The target is ribonuclease P/MRP protein subunit POP5.

Target sequence: MLSVYIGRYLLCEINVSDRRDLLKLDDRAVAGSVKAAVARTHGDYGAALCSIRFCVKYLNAHTGIVFLRFHKGFYKLLWSALPFITSIECRGQIIPCFLNCLHVGGEV

Starting binder sequence: GSPEELREVIRRLATQLMRILEHARKIGNEKLEDRAVKAFIELANRLEAGSISPEEAMQLMEQFAAEVFNDDDWPDDDDDDDWLDDDDDD

Backbone model:
Amino acid sequence: MLSVYIGRYLLCEINVSDRRDLLKLDDRAVAGSVKAAVARTHGDYGAALCSIRFCVKYLNAHTGIVFLRFHKGFYKLLWSALPFITSIECRGQIIPCFLNCLHVGGEV
Amino acid sequence: GSPEELREVIRRLATQLMRILEHARKIGNEKLEDRAVKAFIELANRLEAGSISPEEAMQLMEQFAAEVFNDDDWPDDDDDDDWLDDDDDD
Repeated sequence: MLSVYIGRYLLCEINVSDRRDLLKLDDRAVAGSVKAAVARTHGDYGAALCSIRFCVKYLNAHTGIVFLRFHKGFYKLLWSALPFITSIECRGQIIPCFLNCLHVGGEV
Repeated sequence: GSPEELREVIRRLATQLMRILEHARKIGNEKLEDRAVKAFIELANRLEAGSISPEEAMQLMEQFAAEVFNDDDWPDDDDDDDWLDDDDDD
């Protein structure tokens, strides 16, 4: 039986149509896109929460696997904003994408 | 391809990591959460660099898990969140 993990880390997978575009991503671009999505989804409240302690702890540009670290009190805010990411801007390029959260638990 | 194979190995490591994180959450040990994620990141980086085999990485993660589930020296009564440090973890 799988359990839902609720903590300070979220494991996600970045999916792009052209896998060569993954090689263009870096931590700052991913972090910026996540923060922007939270701000769009949850307004000034979400933006303020993400400004405290949010970062990309691990990004594998070959696979698109990413670990996000955040304040545990806004797990649901972060999780609910991720589906609205449809692109990541990196070095002036817009890379169309979407994120999957990789959970072992049952609820999304 | 080679990126797809690496992705599958990392997903297997992540599955093991999630078991450890669930346990750490259940016992209320946030320091263990941070250490488990750090161990995963180190193994994943070495896999990407090709400096460790998938079998070696899985063995090391399982050794970490065995220490976690059999270890009484993970007492962490620190209730403070790390976010109070005013700096990024970078």

Every structure and every effect described here comes from a computer prediction, not from a measurement.

Is the target predicted to be held less tightly after the binder changes E4->D, A14->G and V37->M? No, more tightly. On the binder's first helix, D4 forms a salt bridge with the target's R19, which E4 only grazed, while G14 gives up most of alanine's contact with the target's L11. On the second helix, V37 reached only the target's Y9, but the longer methionine also lies against K57 and F67. The bridge and the wider packing may both help. This design becomes the incumbent, the best so far and the base for further changes.

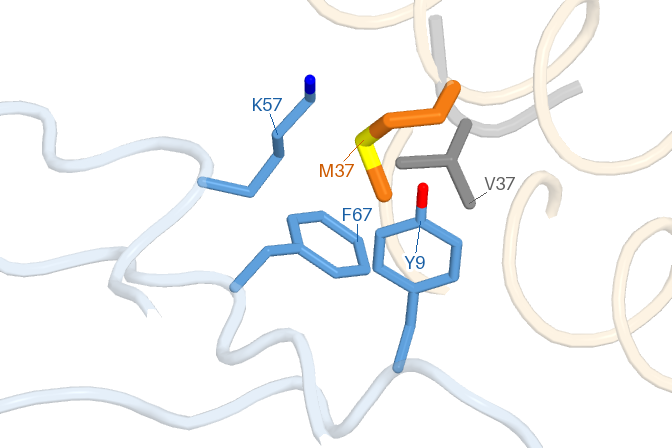
V37->M beside the target's Y9, K57 and F67, with the old side chain in gray, the new one in orange and target residues in blue. Here and below, any dashes link polar atoms that lie close in one sampled model; the text follows the consensus of the predictions, so the two can differ.

After R7->K, E22->A and M37->L, does predicted binding go down? Yes, it does. Lysine at 7 keeps the salt bridge to the target's E13 but loses arginine's hydrogen bonds to N15 and the backbone of T63. A22 no longer reaches the target's Y5, and L37 misses F67. Each change trims the interface, and none is kept.

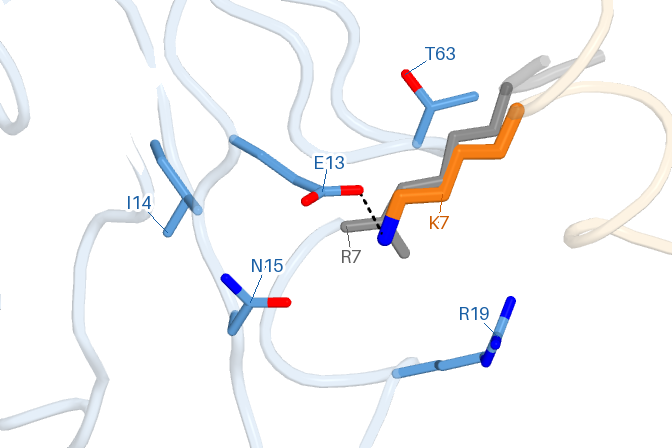
R7->K with the target's E13, I14, N15, R19 and T63.

Would you estimate that D4->Y, E33->M and F40->I improve, impair or maintain binding? They likely impair it severely, and the binder has no reliable modelled position. Tyrosine cannot replace D4's salt bridge, and isoleucine lacks the ring that F40 laid against the target's Y58 and F67. E33 had only brushed the target's R8. The blame cannot be divided, and the incumbent stays.

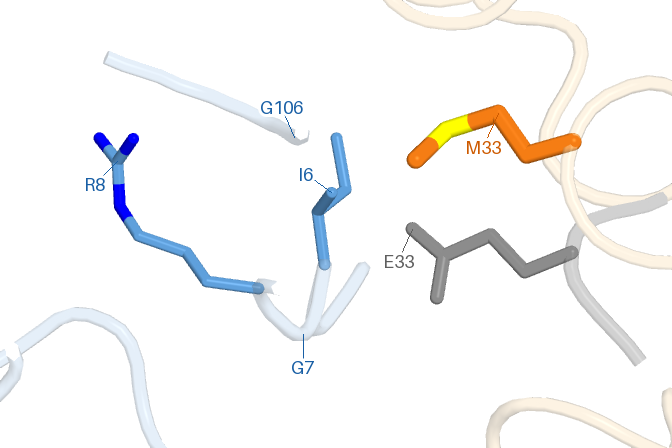
E33->M near the target's I6, G7, R8 and G106.

Which word fits the predicted binding with I10->N, R19->N and F40->E, stronger or weaker? Much weaker, with no trustworthy docking. The binder's R19 hardly met the target's V104, but I10 rested on the target's I65, and F40 on Y58 and F67. Polar groups at these two greasy spots would have to shed water for little return, which may explain the loss.

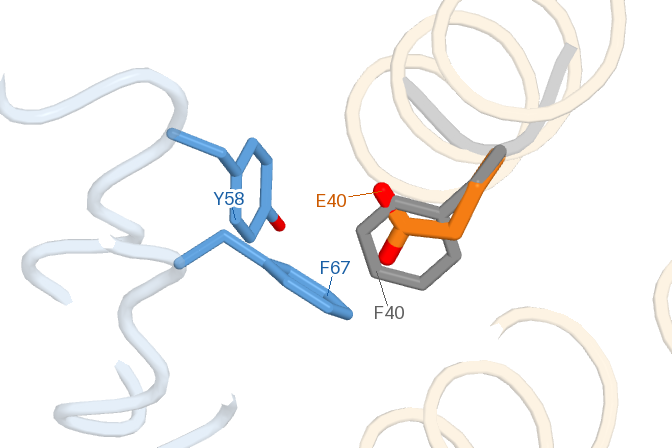
F40->E, laid onto the earlier design's pose, with the target's Y58 and F67.

Should we expect a looser hold after T15->A, M18->R and R25->L? Yes, far looser, and the binder's placement becomes uncertain. T15 had packed against the target's V104, and R25 had hydrogen bonded to the backbone of I6. M18 lay on the target's L11 and F67, so arginine there brings a charge to a hydrophobic patch. That is a plausible culprit, though it is not tested alone.

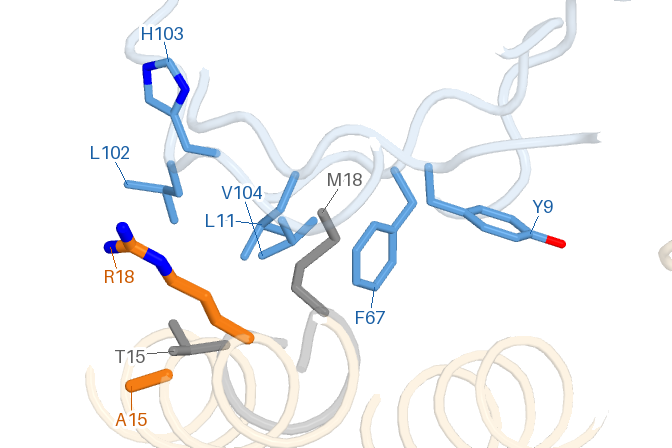
M18->R and T15->A with the target's Y9, L11, F67, L102, H103 and V104.

With M37->F, F40->N and E48->D, does modelled binding drop? Yes, steeply, leaving no dependable complex. A rigid ring replaces the flexible methionine that fitted among the target's Y9, K57 and F67, and the shorter D48 may not reach H62, to which E48 hydrogen bonded. This is also the third replacement of F40 to accompany a collapse, which suggests that its ring matters.

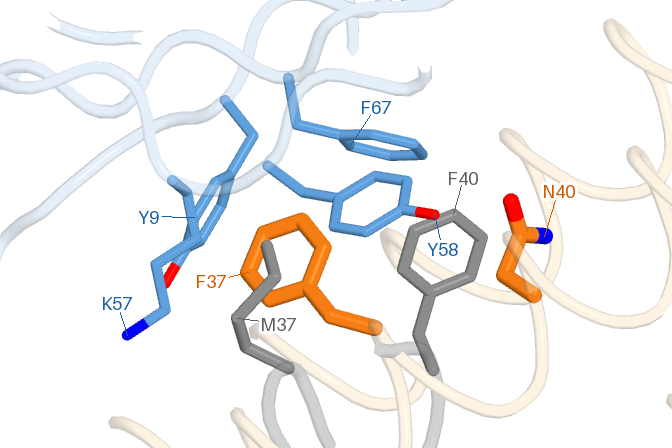
M37->F and F40->N with the target's Y9, K57, Y58 and F67.

Are R19->H, M37->R and I41->Y likely to improve, impair or maintain binding? Likely to impair it badly, with no settled binding position. The binder's R19 had little contact to lose. Arginine at 37, however, would put a positive charge beside the target's K57, and tyrosine may be too bulky where I41 met K57 and Y58.

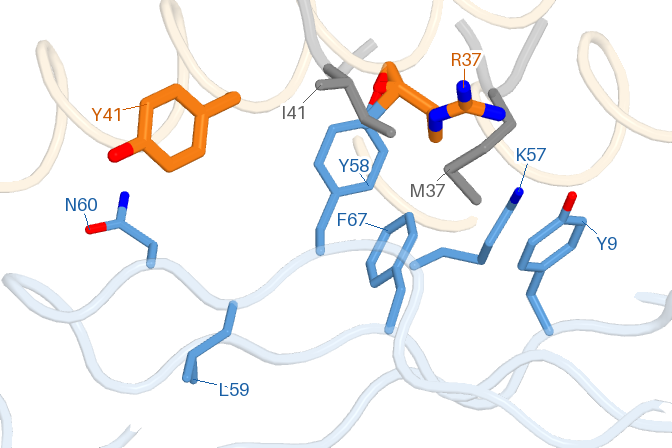
M37->R and I41->Y with the target's Y9, K57, Y58, L59, N60 and F67.

Stronger or weaker: what is the prediction for L6->Q, E22->R and I41->V? Weaker, and the binder shifts on the target. Q6 still sits against the target's T63, as leucine did. R22 leaves the target's Y5 and only skims V104, while the smaller V41 keeps Y58 but loses K57. The thinner packing may be the cost, and the incumbent stands.

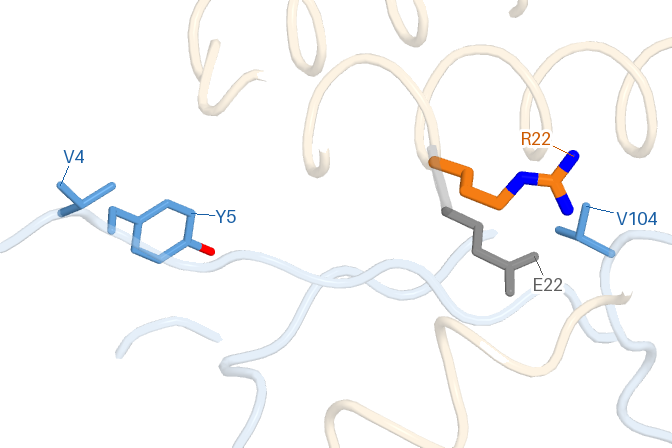
E22->R with the target's V4, Y5 and V104.

Is the target expected to be bound less tightly after L21->Y and E33->K? Yes, far less tightly, and no convincing pose emerges. L21 packed against the target's Y9, where a larger ring may not fit. E33 made little direct contact, but reversing its charge near the target's R8 could turn attraction into repulsion.

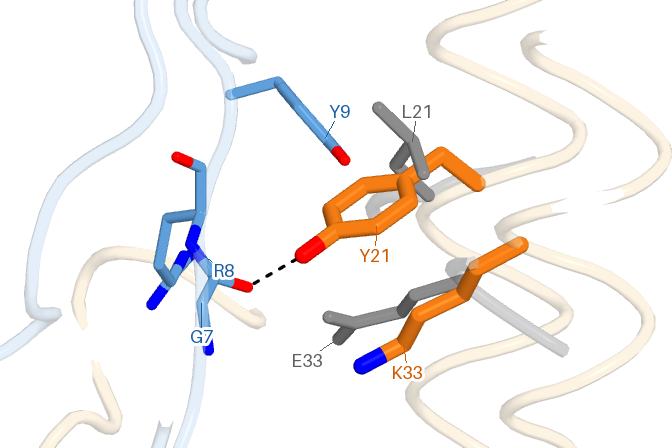
L21->Y and E33->K near the target's G7, R8 and Y9.

Does computed binding fall after D4->E, E33->R and M37->L? Yes, sharply, and the binder's position is again unresolved. Position 4 merely returns to its starting glutamate, giving up the aspartate that bridged to the target's R19, and leucine at 37 has already appeared in a design that stayed docked. Suspicion therefore leans toward R33, another positive charge near the target's R8.

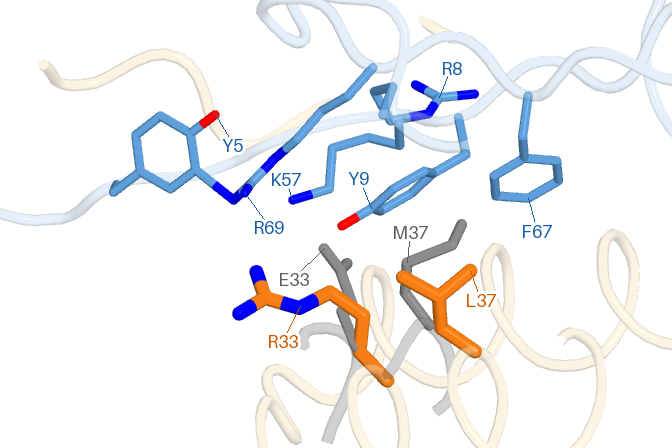
M37->L and E33->R with the target's Y5, R8, Y9, K57, F67 and R69.

What is your estimate for R7->W, L21->I and A44->F: is binding improved, impaired or maintained? Likely much impaired, with no credible docking. Tryptophan cannot reproduce R7's salt bridge and network of hydrogen bonds around the target's E13, N15 and T63. Isoleucine alters the shape facing the target's Y9, and phenylalanine adds considerable bulk where a small alanine met Y58.

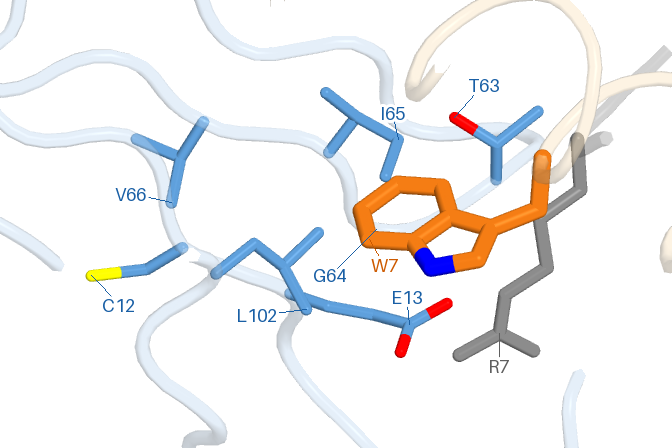
R7->W, laid onto the earlier design's pose, with the target's E13, T63, I65 and neighboring residues.

Is predicted binding stronger or weaker with E22->N and R25->L? Much stronger, and the binder settles into a shifted pose. N22 trades packing on the target's Y5 for a hydrogen bond to the backbone of Y9. L25 gives up arginine's hold on the target's I6 and lies along G7, R8 and Y9, perhaps also relieving repulsion with R8.

The shift reaches further. The binder's M18 gains the target's L10, L21 gains F67, and E33 hydrogen bonds to Y9, while M37 loses Y9 and K57, and A44 slips away from Y58. R25->L also appeared in the collapse with T15->A and M18->R, so its effect evidently depends on its company. Both changes enter the new incumbent.

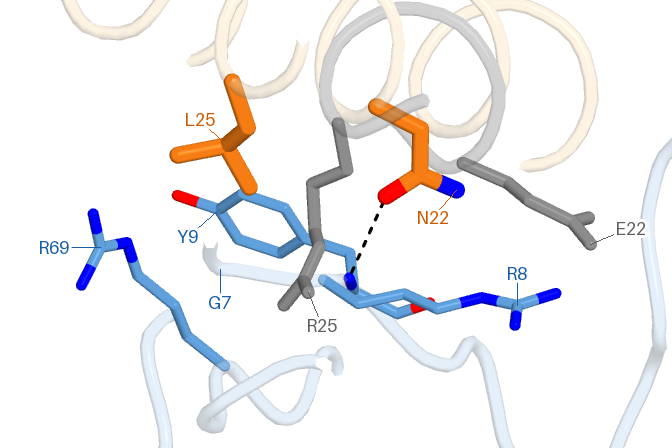
R25->L and E22->N, with the old binder laid onto the new pose, beside the target's G7, R8, Y9 and R69.

Will the modelled grip loosen after I10->Q, G14->S and W83->L? Yes, it loosens. S14 packs on the target's L11 and F67 more than glycine did, and loop position 83 has no stable contact before or after. But Q10 only brushes the target's N60, T63 and I65, whereas isoleucine packed on I65. That lost hydrophobic contact is a likely cause, and the changes are dropped.

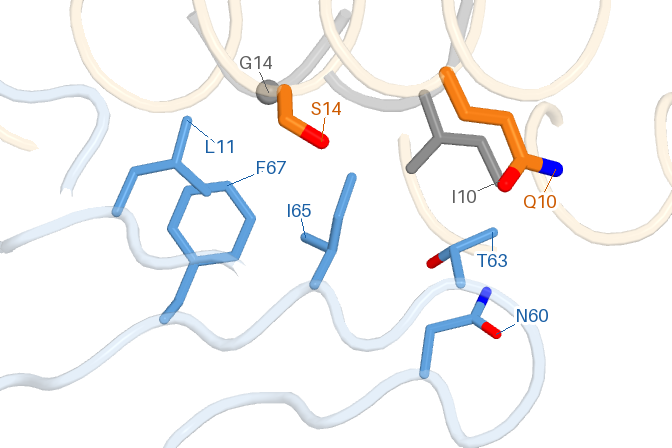
I10->Q and G14->S with the target's L11, N60, T63, I65 and F67.

After I10->K, R11->A and L21->Q, is binding predicted to decline? Yes, drastically, with no reliable arrangement of the two chains. Alanine removes R11's salt bridge to the target's E13 and its packing on L102. The other two changes put polar ends where hydrocarbon met the target's I65, Y9 and F67. Three sites along the first helix are disturbed at once.

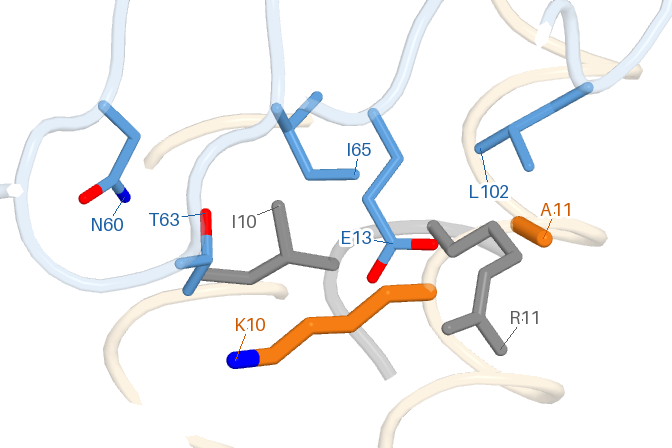
R11->A and I10->K with the target's E13, N60, T63, I65 and L102.

Would L6->R, R11->K and L21->I be expected to improve, impair or maintain binding? They likely impair it greatly, although the binder stays docked. R6 nearly loses the target's T63, and I21 keeps Y9 but misses F67. K11 preserves the bridge to the target's E13 and even adds packing on I65. These modest contact changes do not fully explain so large a drop.

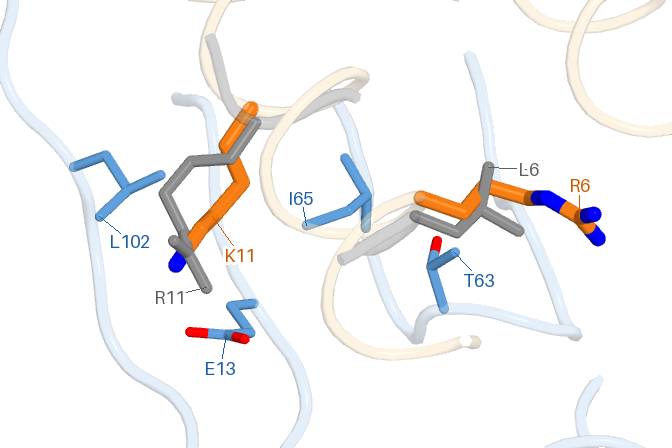
R11->K and L6->R with the target's E13, T63, I65 and L102.

Which describes the computed binding after I10->V, K26->D and A44->V, stronger or weaker? Stronger. V10 stays hydrophobic and packs on the target's T63 as well as I65. K26 had no lasting contact, but aspartate there forms a salt bridge with the target's R8. V44 only skims the target's Y58 and N60, and the binder's N22 gains packing on Y9. The new bridge is an appealing explanation, though no variant isolates it. All three changes pass into the incumbent.

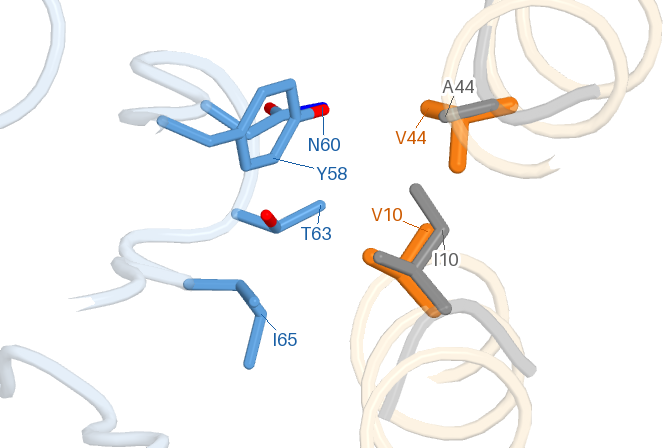
I10->V and A44->V with the target's Y58, N60, T63 and I65.

Is the target predicted to be held less tightly after L21->M, I41->K and D90->N? No, about equally tightly. M21 keeps the target's Y9 but loses F67, and K41 packs on Y58 as isoleucine did, presumably through its hydrocarbon stem. Position 90 stays clear of the interface. The binder's M37 picks up the target's K57, while E33 loses a salt bridge to R69 and F40 loses F67. The incumbent remains.

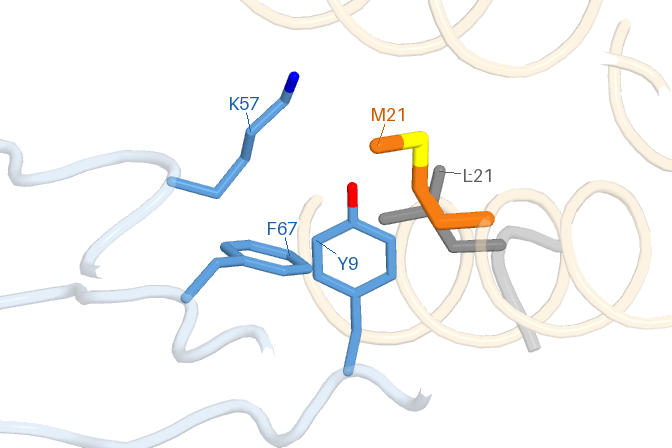
L21->M with the target's Y9, K57 and F67.

With just L21->M and I41->K, does expected binding go down? No, it stays about level. Again M21 rests on the target's Y9 and K41 on Y58, and both position 21 and F40 lose F67. Leaving out D90->N makes no evident difference to the outcome. The pair is tolerated but not adopted.

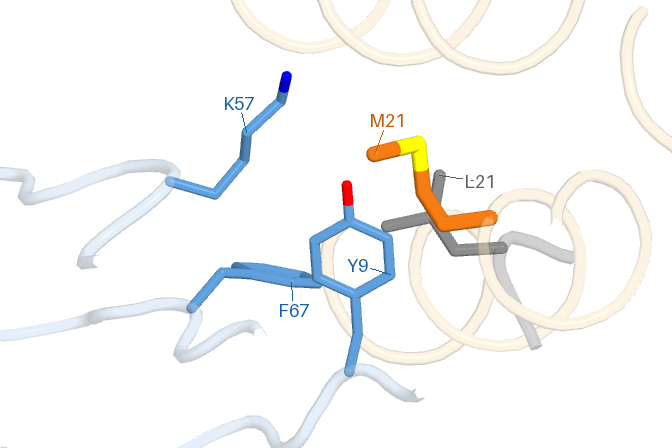
L21->M, in the variant that retains D90, with the target's Y9, K57 and F67.

Do you estimate that R7->K, N22->P and L25->F improve, impair or maintain binding? They likely impair it heavily. K7 keeps the target's E13 and N15 but loses the hydrogen bonds to the backbone of I14 and T63. Proline cannot make N22's bond to the target's Y9 and may distort the helix. F25 packs only on the target's R8, where leucine also covered G7 and Y9. The incumbent stays.

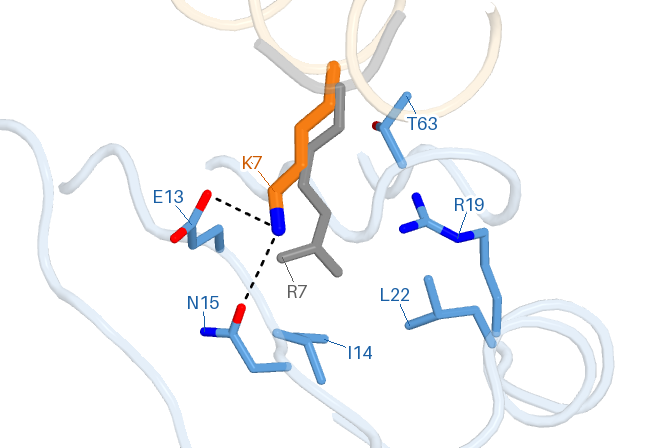
R7->K with the target's E13, I14, N15, R19, L22 and T63.

The best design overall carries E4->D, I10->V, A14->G, E22->N, R25->L, K26->D, V37->M and A44->V. It is predicted to bind far better than the starting design, with a confidently modelled interface.

Final binder sequence: GSPDELREVVRRLGTQLMRILNHALDIGNEKLEDRAMKAFIELVNRLEAGSISPEEAMQLMEQFAAEVFNDDDWPDDDDDDDWLDDDDDD

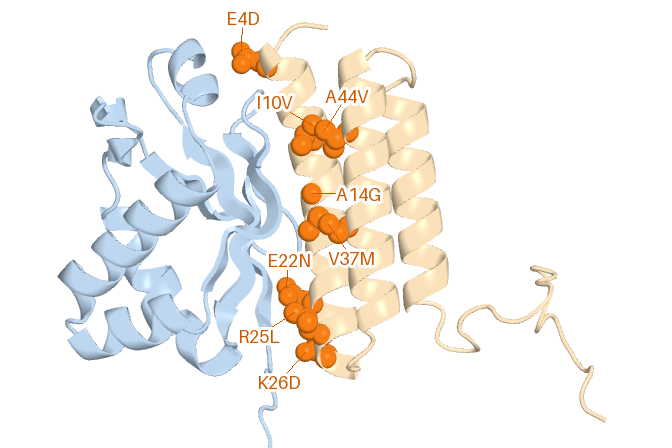
The whole final complex, with the target in pale blue, the binder in pale orange and side chains that differ from the start as orange spheres.

The predictions favor two helices laid over the target's strands, with a hydrophobic center. Binder positions 17, 18 and 21 cover the patch around the target's Y9, L11 and F67, with methionine at 18 and leucine or methionine at 21. Position 10 suits valine or isoleucine against the target's I65, and F40 supplies a ring against Y58 and F67. Position 41 is more forgiving, accepting isoleucine or lysine.

Around that center, the predictions favor matched polar partners. The binder's R7 and R11 pair with the target's E13, and R7 adds backbone hydrogen bonds. Acids at binder positions 4, 26 and 33 meet the target's R19, R8 and R69, while E48 hydrogen bonds to N60 and H62. Along the target's G7 to Y9 stretch, the favored pair is asparagine at 22, bonding to the backbone, and leucine at 25, packing beside it.

The choices to avoid, bearing in mind that each was modelled alongside other changes, are polar or charged side chains at binder positions 10, 18 and 40, a positive charge at 33, proline at 22, new aromatic rings at 21, 25, 37, 41 or 44, and giving up the arginine at 7.